Our target is the DUF3077 domain-containing protein from Escherichia marmotae; the sequence shown may be only one of its domains. The binder is a nanobody, a single antibody domain that reaches its target mainly through three loops, CDR1, CDR2 and CDR3. Every structure and every outcome discussed here is a computed estimate drawn from modelled interfaces, and none has been measured.

Target sequence: MCNKNTPDAAAEAIKTLMHALIDINYTAGLAKNKKDAVFTSSVLESIQIIAEHALNKSQNILIADVQEVHHA

Starting nanobody: QVQLQESGGGLVQPGGSLRLSCAASGDIFSILMAGWYRQAPGHQRELVAVKGARGSENYTESVKGRFTISRDNARKMVYLQMNSLKPEDTAVYYCNALIKGRIGDSYRAGEYWGQGTQVTVSS

Co-folded model of the target and the binder:
């Protein structure tokens, strides 16, 4: 491994995505259990936010790693 | 730990107004969804209003046009403005939220409930 003090970017990005999937699964379960159309609409909004944040964060981790390697 | 605390309940005459507040405390990354439920004696708890992080608002039919849910994300507050109150609005009102709160070394989505605040509309 290239740097013992810096987490592997691929591993960090995967961890970010796995945490988001855990939260999405939990949140979807709430909507399934309540079976309320009003509640479900708001849950879908929450799921979109969780997914978007995780995609953006993981992409930024990977882009920064590519830029660091290129300049090294 | 993340906690929710309601305030603003009380006794009001029919046609009157009340504003309920809900304060979220603890190590909070974000509030993903917040809302209000109510429960009258002998009845099941029912959804009143819900507000999403992107501003969607949804209400049960019996309160549309009379109640308004709002949020202050910076202060981690949720509000329910209740106008044109009727005796059938008498209930304990509960704050409910989906929150990414600190668990160990990370944040996790979880559902949280307040202890409730009594609203009584005299008939």
């Amino acid at each position: 491994m290239c740097n013992k003090n810096t987490p592997d970017a691929a591993a960090e990005a995967i961890k970010t995505l796995m945490h988001a999937l855990i939260d999405i699964n939990y949140t979807a379960g709430l909507a399934k259990n309540k079976k309320d159309a009003v509640f479900t609409s708001s849950v879908l909004e929450s799921i979109q936010i969780i997914a978007e944040h995780a995609l953006n964060k993981s992409q930024n981790i990977l882009i920064a790693d590519v830029q660091e390697v290129h300049h090294a | 730990q993340v906690q929710l605390q309601e305030s603003g309940g009380g006794l009001v005459q029919p046609g009157g107004s009340l504003r309920l507040s809900c304060a979220a405390s603890g190590d909070i990354f974000s509030i993903l969804m917040a809302g209000w439920y109510r429960q009258a004696p002998g009845h099941q708890r029912e959804l009143v209003a819900v507000k999403g992080a992107r501003g969607s608002e949804n209400y049960t039919e019996s309160v549309k046009g009379r109640f308004t849910i709002s949020r202050d994300n910076a202060r981690k507050m949720v509000y329910l403005q209740m106008n044109s109150l009727k005796p059938e609005d008498t209930a304990v009102y509960y704050c409910n939220a989906l929150i990414k709160g600190r668990i160990g070394d990370s944040y996790r989505a979880g559902e949280y409930w307040g202890q409730g605040t009594q609203v009584t509309v005299s008939s």

Residues are numbered sequentially along each chain, so the nanobody numbers do not follow an antibody scheme.

In the model, the starting nanobody sits on a mostly helical face of the target. From CDR1, Leu32 packs on target Ile50 and makes a backbone hydrogen bond to Ser46, while Met33 packs on Phe39, Ser42 and Val43. From CDR2, Arg54 forms a salt bridge with Glu52 and packs on Glu45 and Ile49; Ala53 and Ser56 hydrogen-bond to Glu45, and Asn58 packs on Val38. CDR3 supplies Leu98 against Tyr26 and Thr27, Lys100 paired with Asp23, Arg108 on His19, Ala109 on Asp23, and Glu111 paired with Lys34. Two framework residues help: Tyr37 hydrogen-bonds to Lys34, and Leu47 packs on Asp36, Val38 and Phe39. The site therefore mixes greasy patches with charged spots.

The first trial takes glycine 110 to serine, in CDR3. Relative to the current lead, which is still the starting design, this substitution seems to leave predicted complex formation about where it was, and the lead stays. Gly110 only grazes target Tyr26, and Ser110 does the same. The salt bridge between the binder's Lys100 and target Asp23 disappears from the model. Perhaps the small serine simply adds too little contact to matter.

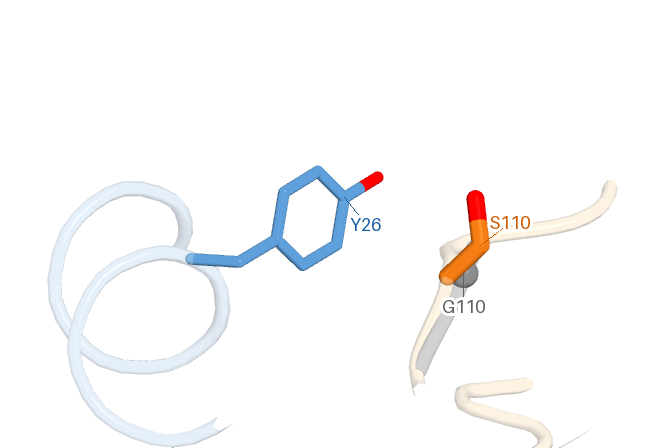
Glycine 110 to serine beside target Tyr26, with the old side chain in gray, the new one in orange and the target's residues in blue. The close-ups each come from a single predicted structure, whose polar contacts are dashed; the discussion ignores those that don't recur across predictions.

The next trial pairs two CDR1 substitutions, leucine 32 to methionine and methionine 33 to threonine. For this pair, the model expects binding to fall a long way, so the lead is unchanged. Met32 still packs on Ile50 and now on Ser46, but the backbone hydrogen bond to Ser46 is gone. Thr33 gives up Met33's packing on Phe39, Ser42 and Val43 and hydrogen-bonds to Ser46 instead. A likely reason is that small, polar threonine cannot fill in for methionine's greasy bulk, though the pair was not tested separately.

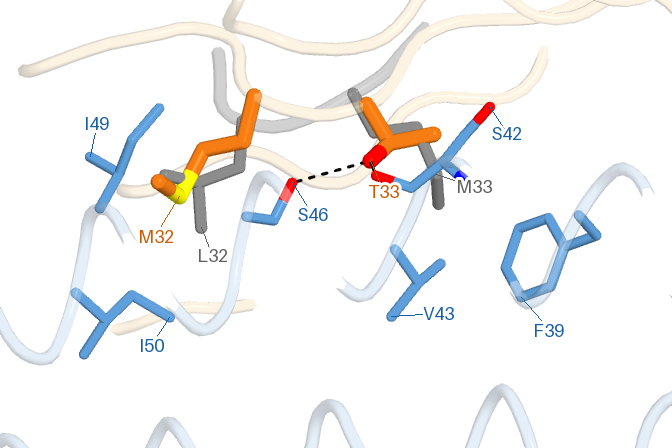
Leucine 32 to methionine and methionine 33 to threonine, near target Phe39, Ser42, Val43, Ser46, Ile49 and Ile50.

Now CDR2, with arginine 54 to phenylalanine and asparagine 58 to aspartate. If both are applied to the binder, binding is predicted to go down sharply, and the lead stays. Before the change, Arg54 pairs with Glu52 and packs on Glu45 and Ile49, while Asn58 packs on Val38. Afterwards the model settles on no dependable placement, so the new contacts cannot be read. One plausible factor is charge: the pair removes a positive charge and adds a negative one opposite an acidic patch. The two effects cannot be separated.

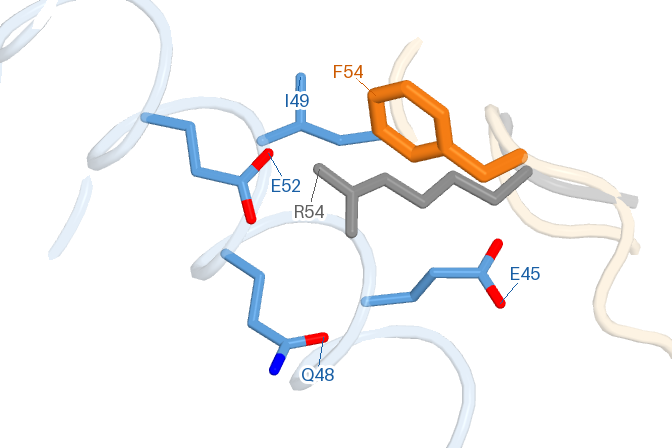
The arginine 54 to phenylalanine variant laid onto the earlier design's pose, near target Glu45, Gln48, Ile49 and Glu52.

The fourth trial combines asparagine 96 to glutamate with alanine 109 to tyrosine, both in CDR3. Relative to the current lead, the pair seems to disfavor complex formation strongly, by prediction, and it is not carried forward. Residue 96 grazes Lys34 and Phe39 before and after. Tyr109 packs on Asp23 and Ile50 but loses Ala109's backbone hydrogen bond to Asp23, and the binder's Leu98 no longer packs on Tyr26 and Thr27. Tyrosine may be too large for this spot, although the glutamate could also contribute.

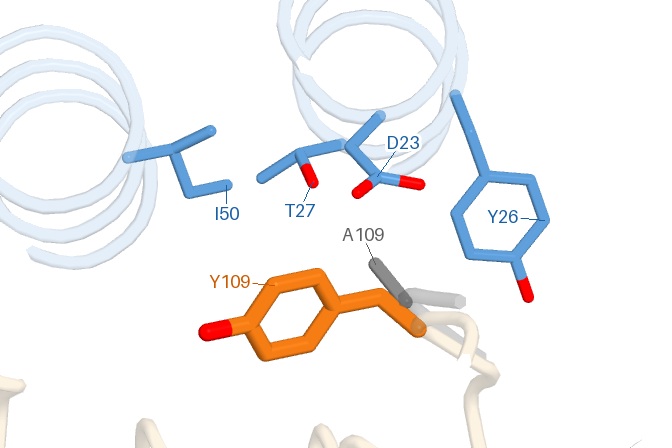
Alanine 109 to tyrosine, near target Asp23, Tyr26, Thr27 and Ile50.

Leucine 98 to asparagine comes next, alone, in CDR3. For this substitution, the model expects binding to fall, and the lead holds its place. Leu98 packs on Tyr26 and Thr27; Asn98 instead hydrogen-bonds to Thr27 and packs on Leu30. New contacts also appear elsewhere, including hydrogen bonds to Ser42 from Gly52 and Ser56, so the count of contacts does not explain the drop. The likelier cause is a polar side chain placed where a greasy one fits better.

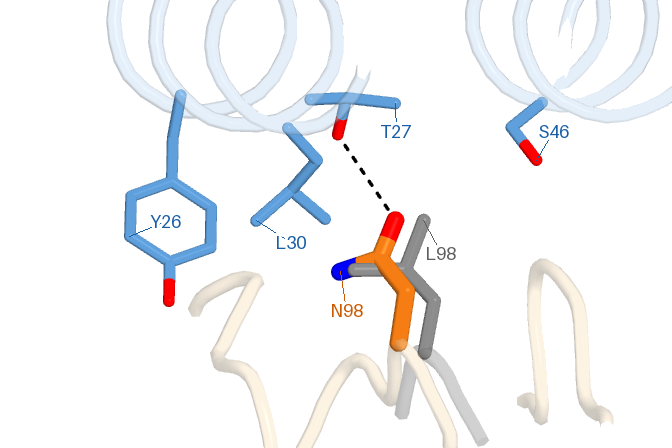
Leucine 98 to asparagine, near target Tyr26, Thr27, Leu30 and Ser46.

Position 109 returns with a smaller change, alanine 109 to valine. If it is applied to the binder, binding is predicted to go up, and this variant becomes the current lead. Val109 keeps the backbone hydrogen bond to Asp23 and the packing there, and adds packing on Tyr26. The binder's Leu32 also reaches Ile49, while the Lys100 salt bridge with Asp23 and Leu98's packing on Tyr26 are lost. Valine probably adds useful greasy surface while staying compact.

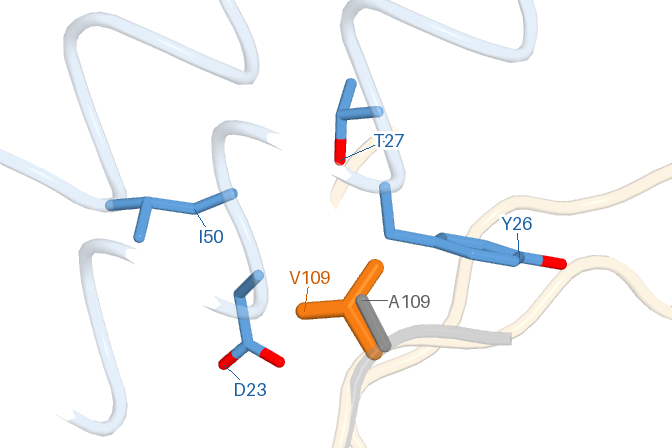
Alanine 109 to valine, near target Asp23, Tyr26, Thr27 and Ile50.

With that valine in place, the next trial changes arginine 54 to asparagine. Relative to the current lead, this seems to disfavor predicted complex formation, and the lead stays. Arg54 makes a backbone hydrogen bond to Glu45, packs on Glu45 and Ile49, and pairs with Glu52. Asn54 keeps the backbone bond and gains a side-chain hydrogen bond to Glu45, but loses Ile49 and the salt bridge. The short, neutral side chain presumably cannot replace arginine's length and charge.

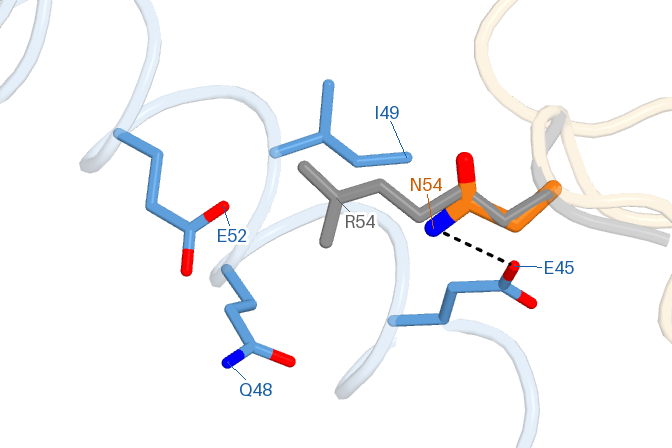
Arginine 54 to asparagine, near target Glu45, Gln48, Ile49 and Glu52.

Two substitutions to leucine follow: alanine 53 to leucine in CDR2 and glycine 110 to leucine in CDR3. For the pair, the model expects binding to rise, and both are carried forward in a new lead. Leu53 trades Ala53's backbone hydrogen bond to Glu45 for packing on Ile49. Leu110 packs on Tyr26, which Gly110 only grazed, and the binder's Val109 now reaches Ile50. Added greasy surface is the natural explanation, but the trial does not say how much each leucine contributes.

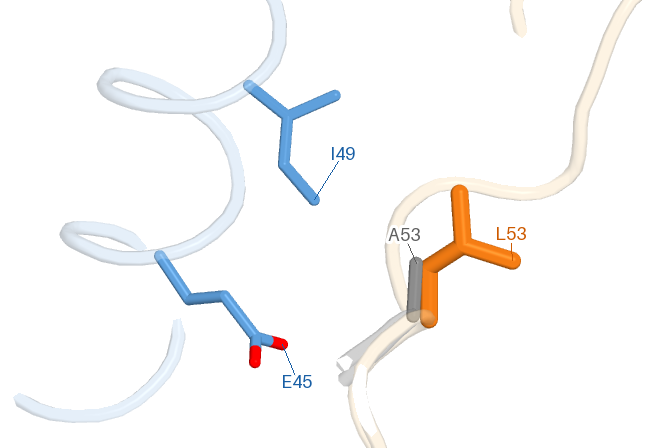
Alanine 53 to leucine, near target Glu45 and Ile49.

The ninth trial makes three changes: serine 30 to valine in CDR1, and glycine 101 to alanine and serine 106 to valine in CDR3. If all three are applied, binding is predicted to stay roughly flat, and the lead remains. Residues 30 and 101 have no steady contact with the target before or after. Val106 packs on His19, which Ser106 only grazed, while the binder's Leu98 loses its packing on Thr27. The gain and the loss may roughly cancel.

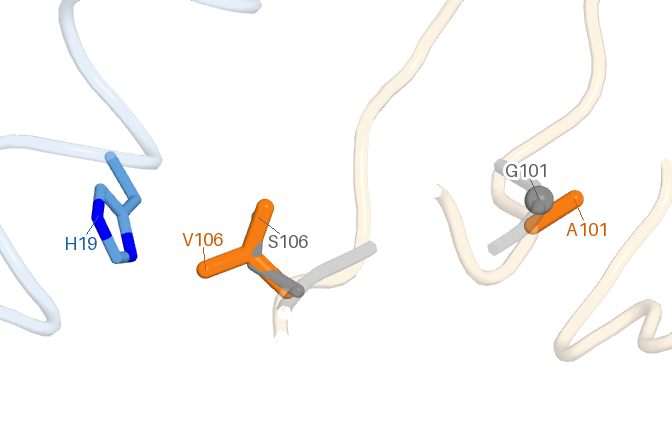
Serine 106 to valine and glycine 101 to alanine, near target His19.

Next come leucine 32 to valine, leucine 98 to isoleucine and leucine 110 to phenylalanine. Relative to the current lead, the trio seems to disfavor complex formation strongly, again by prediction, and is dropped. Val32 packs on Ser46 rather than on Ile49 and Ile50. Ile98 moves from Thr27 to Leu30, and Phe110 stays on Tyr26. Val109 also loses Ile50. Valine's shorter side chain may explain the lost isoleucine contacts, but the trio does not reveal which change matters most.

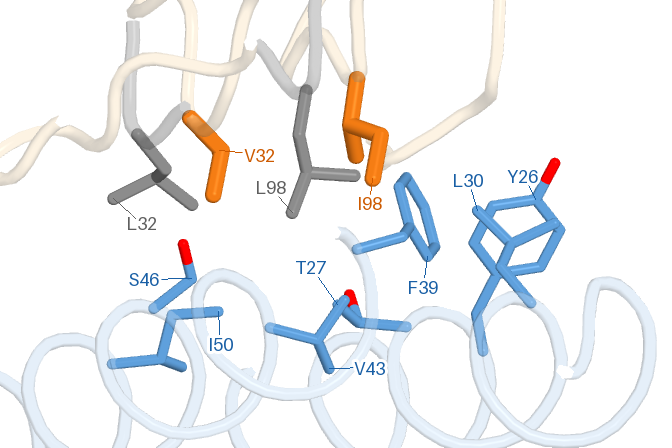
Leucine 98 to isoleucine and leucine 32 to valine, near target Tyr26, Thr27, Leu30, Phe39, Val43, Ser46 and Ile50.

Serine 30 to valine is now tried alone. For this substitution, the model expects binding to hold about steady, and the lead does not change. Neither side chain has a steady contact with the target, which fits a position lying outside the working interface.

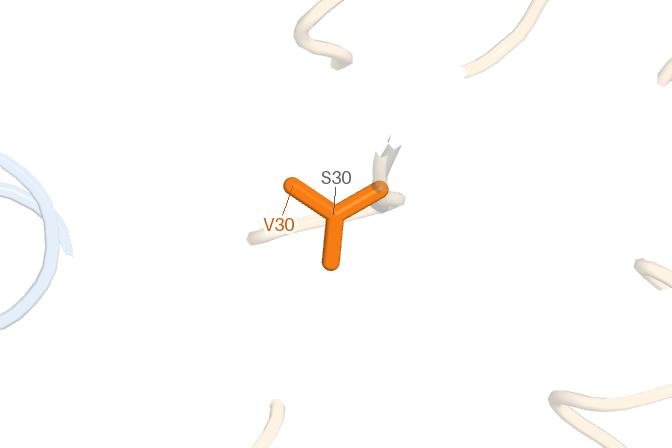
Serine 30 to valine, with no target residue close enough to be drawn.

The following trial pairs leucine 32 to glutamine with leucine 53 to tyrosine. If both are applied to the binder, binding is predicted to go down by a wide margin, so the lead stays. Gln32 hydrogen-bonds to Ser46 but gives up Leu32's packing on Ile49 and Ile50. Tyr53 still packs on Ile49 and has a backbone hydrogen bond to Glu45. The contacts point towards polar glutamine on a greasy patch as the problem, though tyrosine is not cleared.

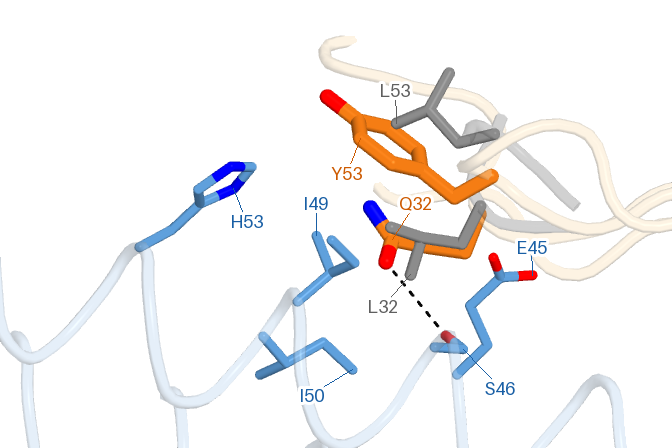
Leucine 32 to glutamine and leucine 53 to tyrosine, near target Glu45, Ser46, Ile49, Ile50 and His53.

Serine 30 to valine appears once more, now with aspartate 105 to proline in CDR3. Relative to the current lead, the pair seems to leave predicted complex formation about the same, and neither change is kept. Neither position has a steady target contact in either version, so the contacts offer little reason for binding to shift.

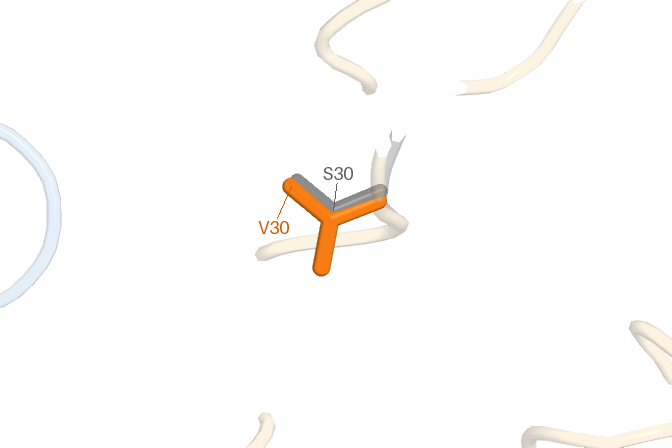
Serine 30 to valine, with no target residue close enough to be drawn.

Another three changes come together: serine 56 to threonine in CDR2, with glycine 101 to alanine and serine 106 to tyrosine in CDR3. For this trio, the model expects binding to rise, and all three enter the new lead. Ser56 hydrogen-bonds to Glu45; Thr56 keeps that, adds a backbone hydrogen bond to Glu45, and packs on Glu45 and Ser42. Tyr106 packs on His19, while Ala101 still touches nothing steadily. Some packing is lost, by Phe29 on His53, Val50 on Ser42 and Leu98 on Thr27. The extra contact from threonine and tyrosine may outweigh this, but their shares are unknown.

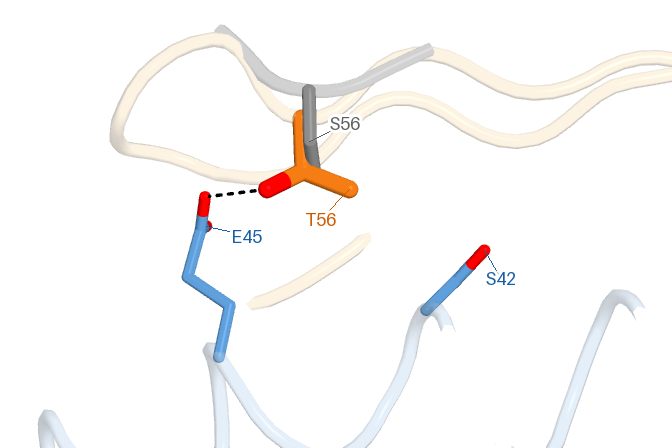
Serine 56 to threonine, near target Ser42 and Glu45.

The next trial joins asparagine 58 to histidine and tyrosine 59 to phenylalanine, in CDR2, with leucine 98 to alanine in CDR3. If the three are applied, binding is predicted to go down steeply, and the lead is kept. In this lead Asn58 hydrogen-bonds to Ser42; His58 packs on Val38 instead. Phe59 loses Tyr59's slight touch on Val38. Leu98 lightly touches five target residues, and Ala98 keeps only Leu30. Lost greasy bulk at 98 is one likely contributor among the three.

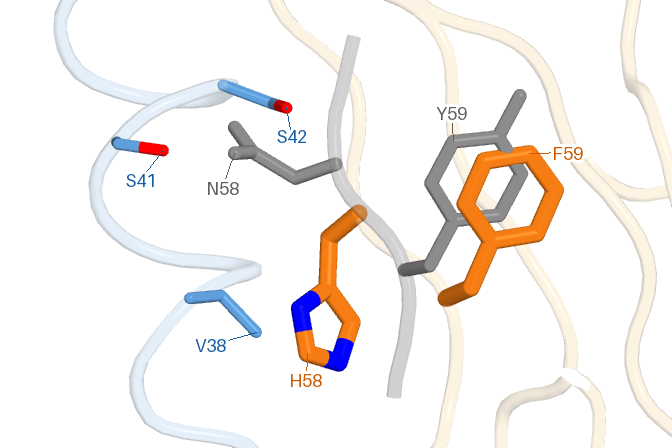
Asparagine 58 to histidine and tyrosine 59 to phenylalanine, near target Val38, Ser41 and Ser42.

Leucine 98 to isoleucine is then tested by itself. Relative to the current lead, it seems to leave predicted complex formation nearly unaffected, and the lead stays. Leu98's light touches on Tyr26, Thr27, Leu30, Val43 and Ser46 give way to packing on Leu30 and Phe39. The two side chains are similar in size and equally greasy, which may be why the exchange is tolerated.

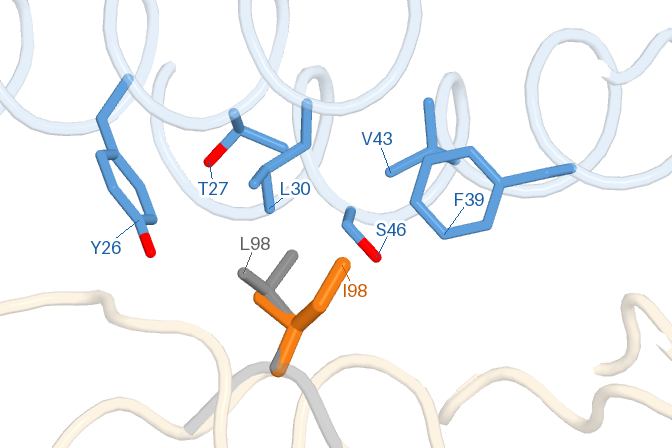
Leucine 98 to isoleucine, near target Tyr26, Thr27, Leu30, Phe39, Val43 and Ser46.

The same position then goes from leucine 98 to serine. For this substitution, the model expects binding to fall heavily, and the lead is untouched. Ser98 only grazes Leu30. Elsewhere Thr56 loses its packing on Ser42 and Glu45, and Asn58 its hydrogen bond to Ser42, despite a few new contacts. Serine is probably too small and too polar to do leucine's job.

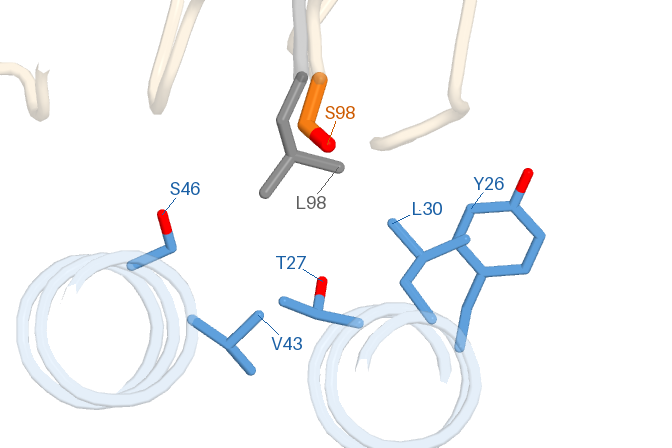
Leucine 98 to serine, near target Tyr26, Thr27, Leu30, Val43 and Ser46.

Last comes asparagine 58 to leucine, alone in CDR2. If it is applied to the binder, binding is predicted to go down greatly, so the lead stands. Asn58 hydrogen-bonds to Ser42, whereas Leu58 packs on Val38. Losses spread to Leu32 on Ile49, Tyr37's hydrogen bond to Lys34, and Thr56 on Glu45. Leucine's side chain cannot hydrogen-bond, so it cannot replace what asparagine does here.

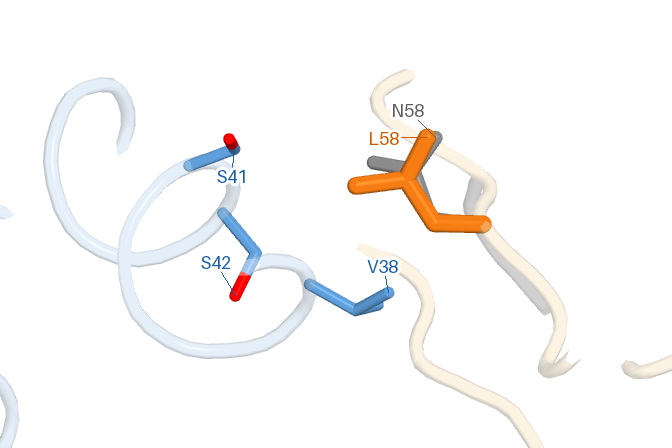
Asparagine 58 to leucine, near target Val38, Ser41 and Ser42.

The overall best is therefore the lead set by the threonine 56, alanine 101 and tyrosine 106 trio, which also carries Leu53, Val109 and Leu110. It is predicted to bind far better than the starting design, with a confidently modelled interface.

Final nanobody: QVQLQESGGGLVQPGGSLRLSCAASGDIFSILMAGWYRQAPGHQRELVAVKGLRGTENYTESVKGRFTISRDNARKMVYLQMNSLKPEDTAVYYCNALIKARIGDYYRVLEYWGQGTQVTVSS

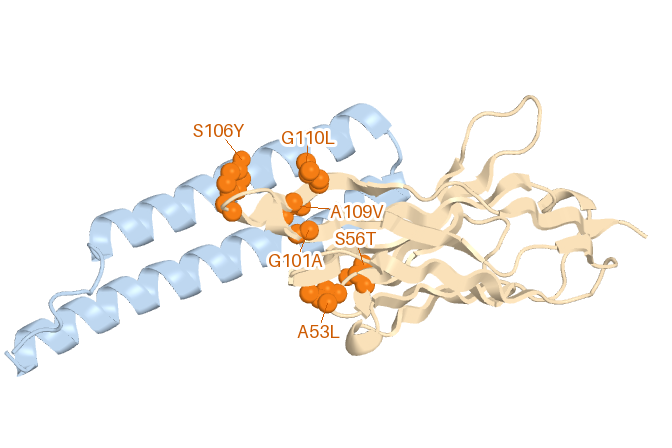
The whole final complex, with the target in pale blue, the binder in pale orange, and the side chains that differ from the start as orange spheres.

What does this target want from a binder? The predictions favor a greasy core ringed by well-placed polar and charged groups. At position 98 they favor a leucine or isoleucine; asparagine and serine each cost binding when tried alone. At 109, compact valine improves on alanine, while tyrosine fares badly in company with another change. Leucine at 32 suits Ile49 and Ile50, and methionine at 33 suits Phe39 and Val43, though every alternative there was tried in combination. Leucines at 53 and 110 look helpful as a pair.

Around that core, position 54 calls for a long, positive side chain facing Glu45 and Glu52; asparagine alone weakens the prediction. Position 58 favors asparagine, which can reach Ser42, and leucine alone is costly. Threonine at 56 and tyrosine at 106 look useful against Glu45 and His19, with the credit still shared. Glu111, never varied, pairs with Lys34 throughout the best designs and seems sensible to keep. Avoid polar or undersized residues in the greasy core, and avoid giving up arginine's charge beside the acidic patch. Expect little from position 30, where valine changes almost nothing.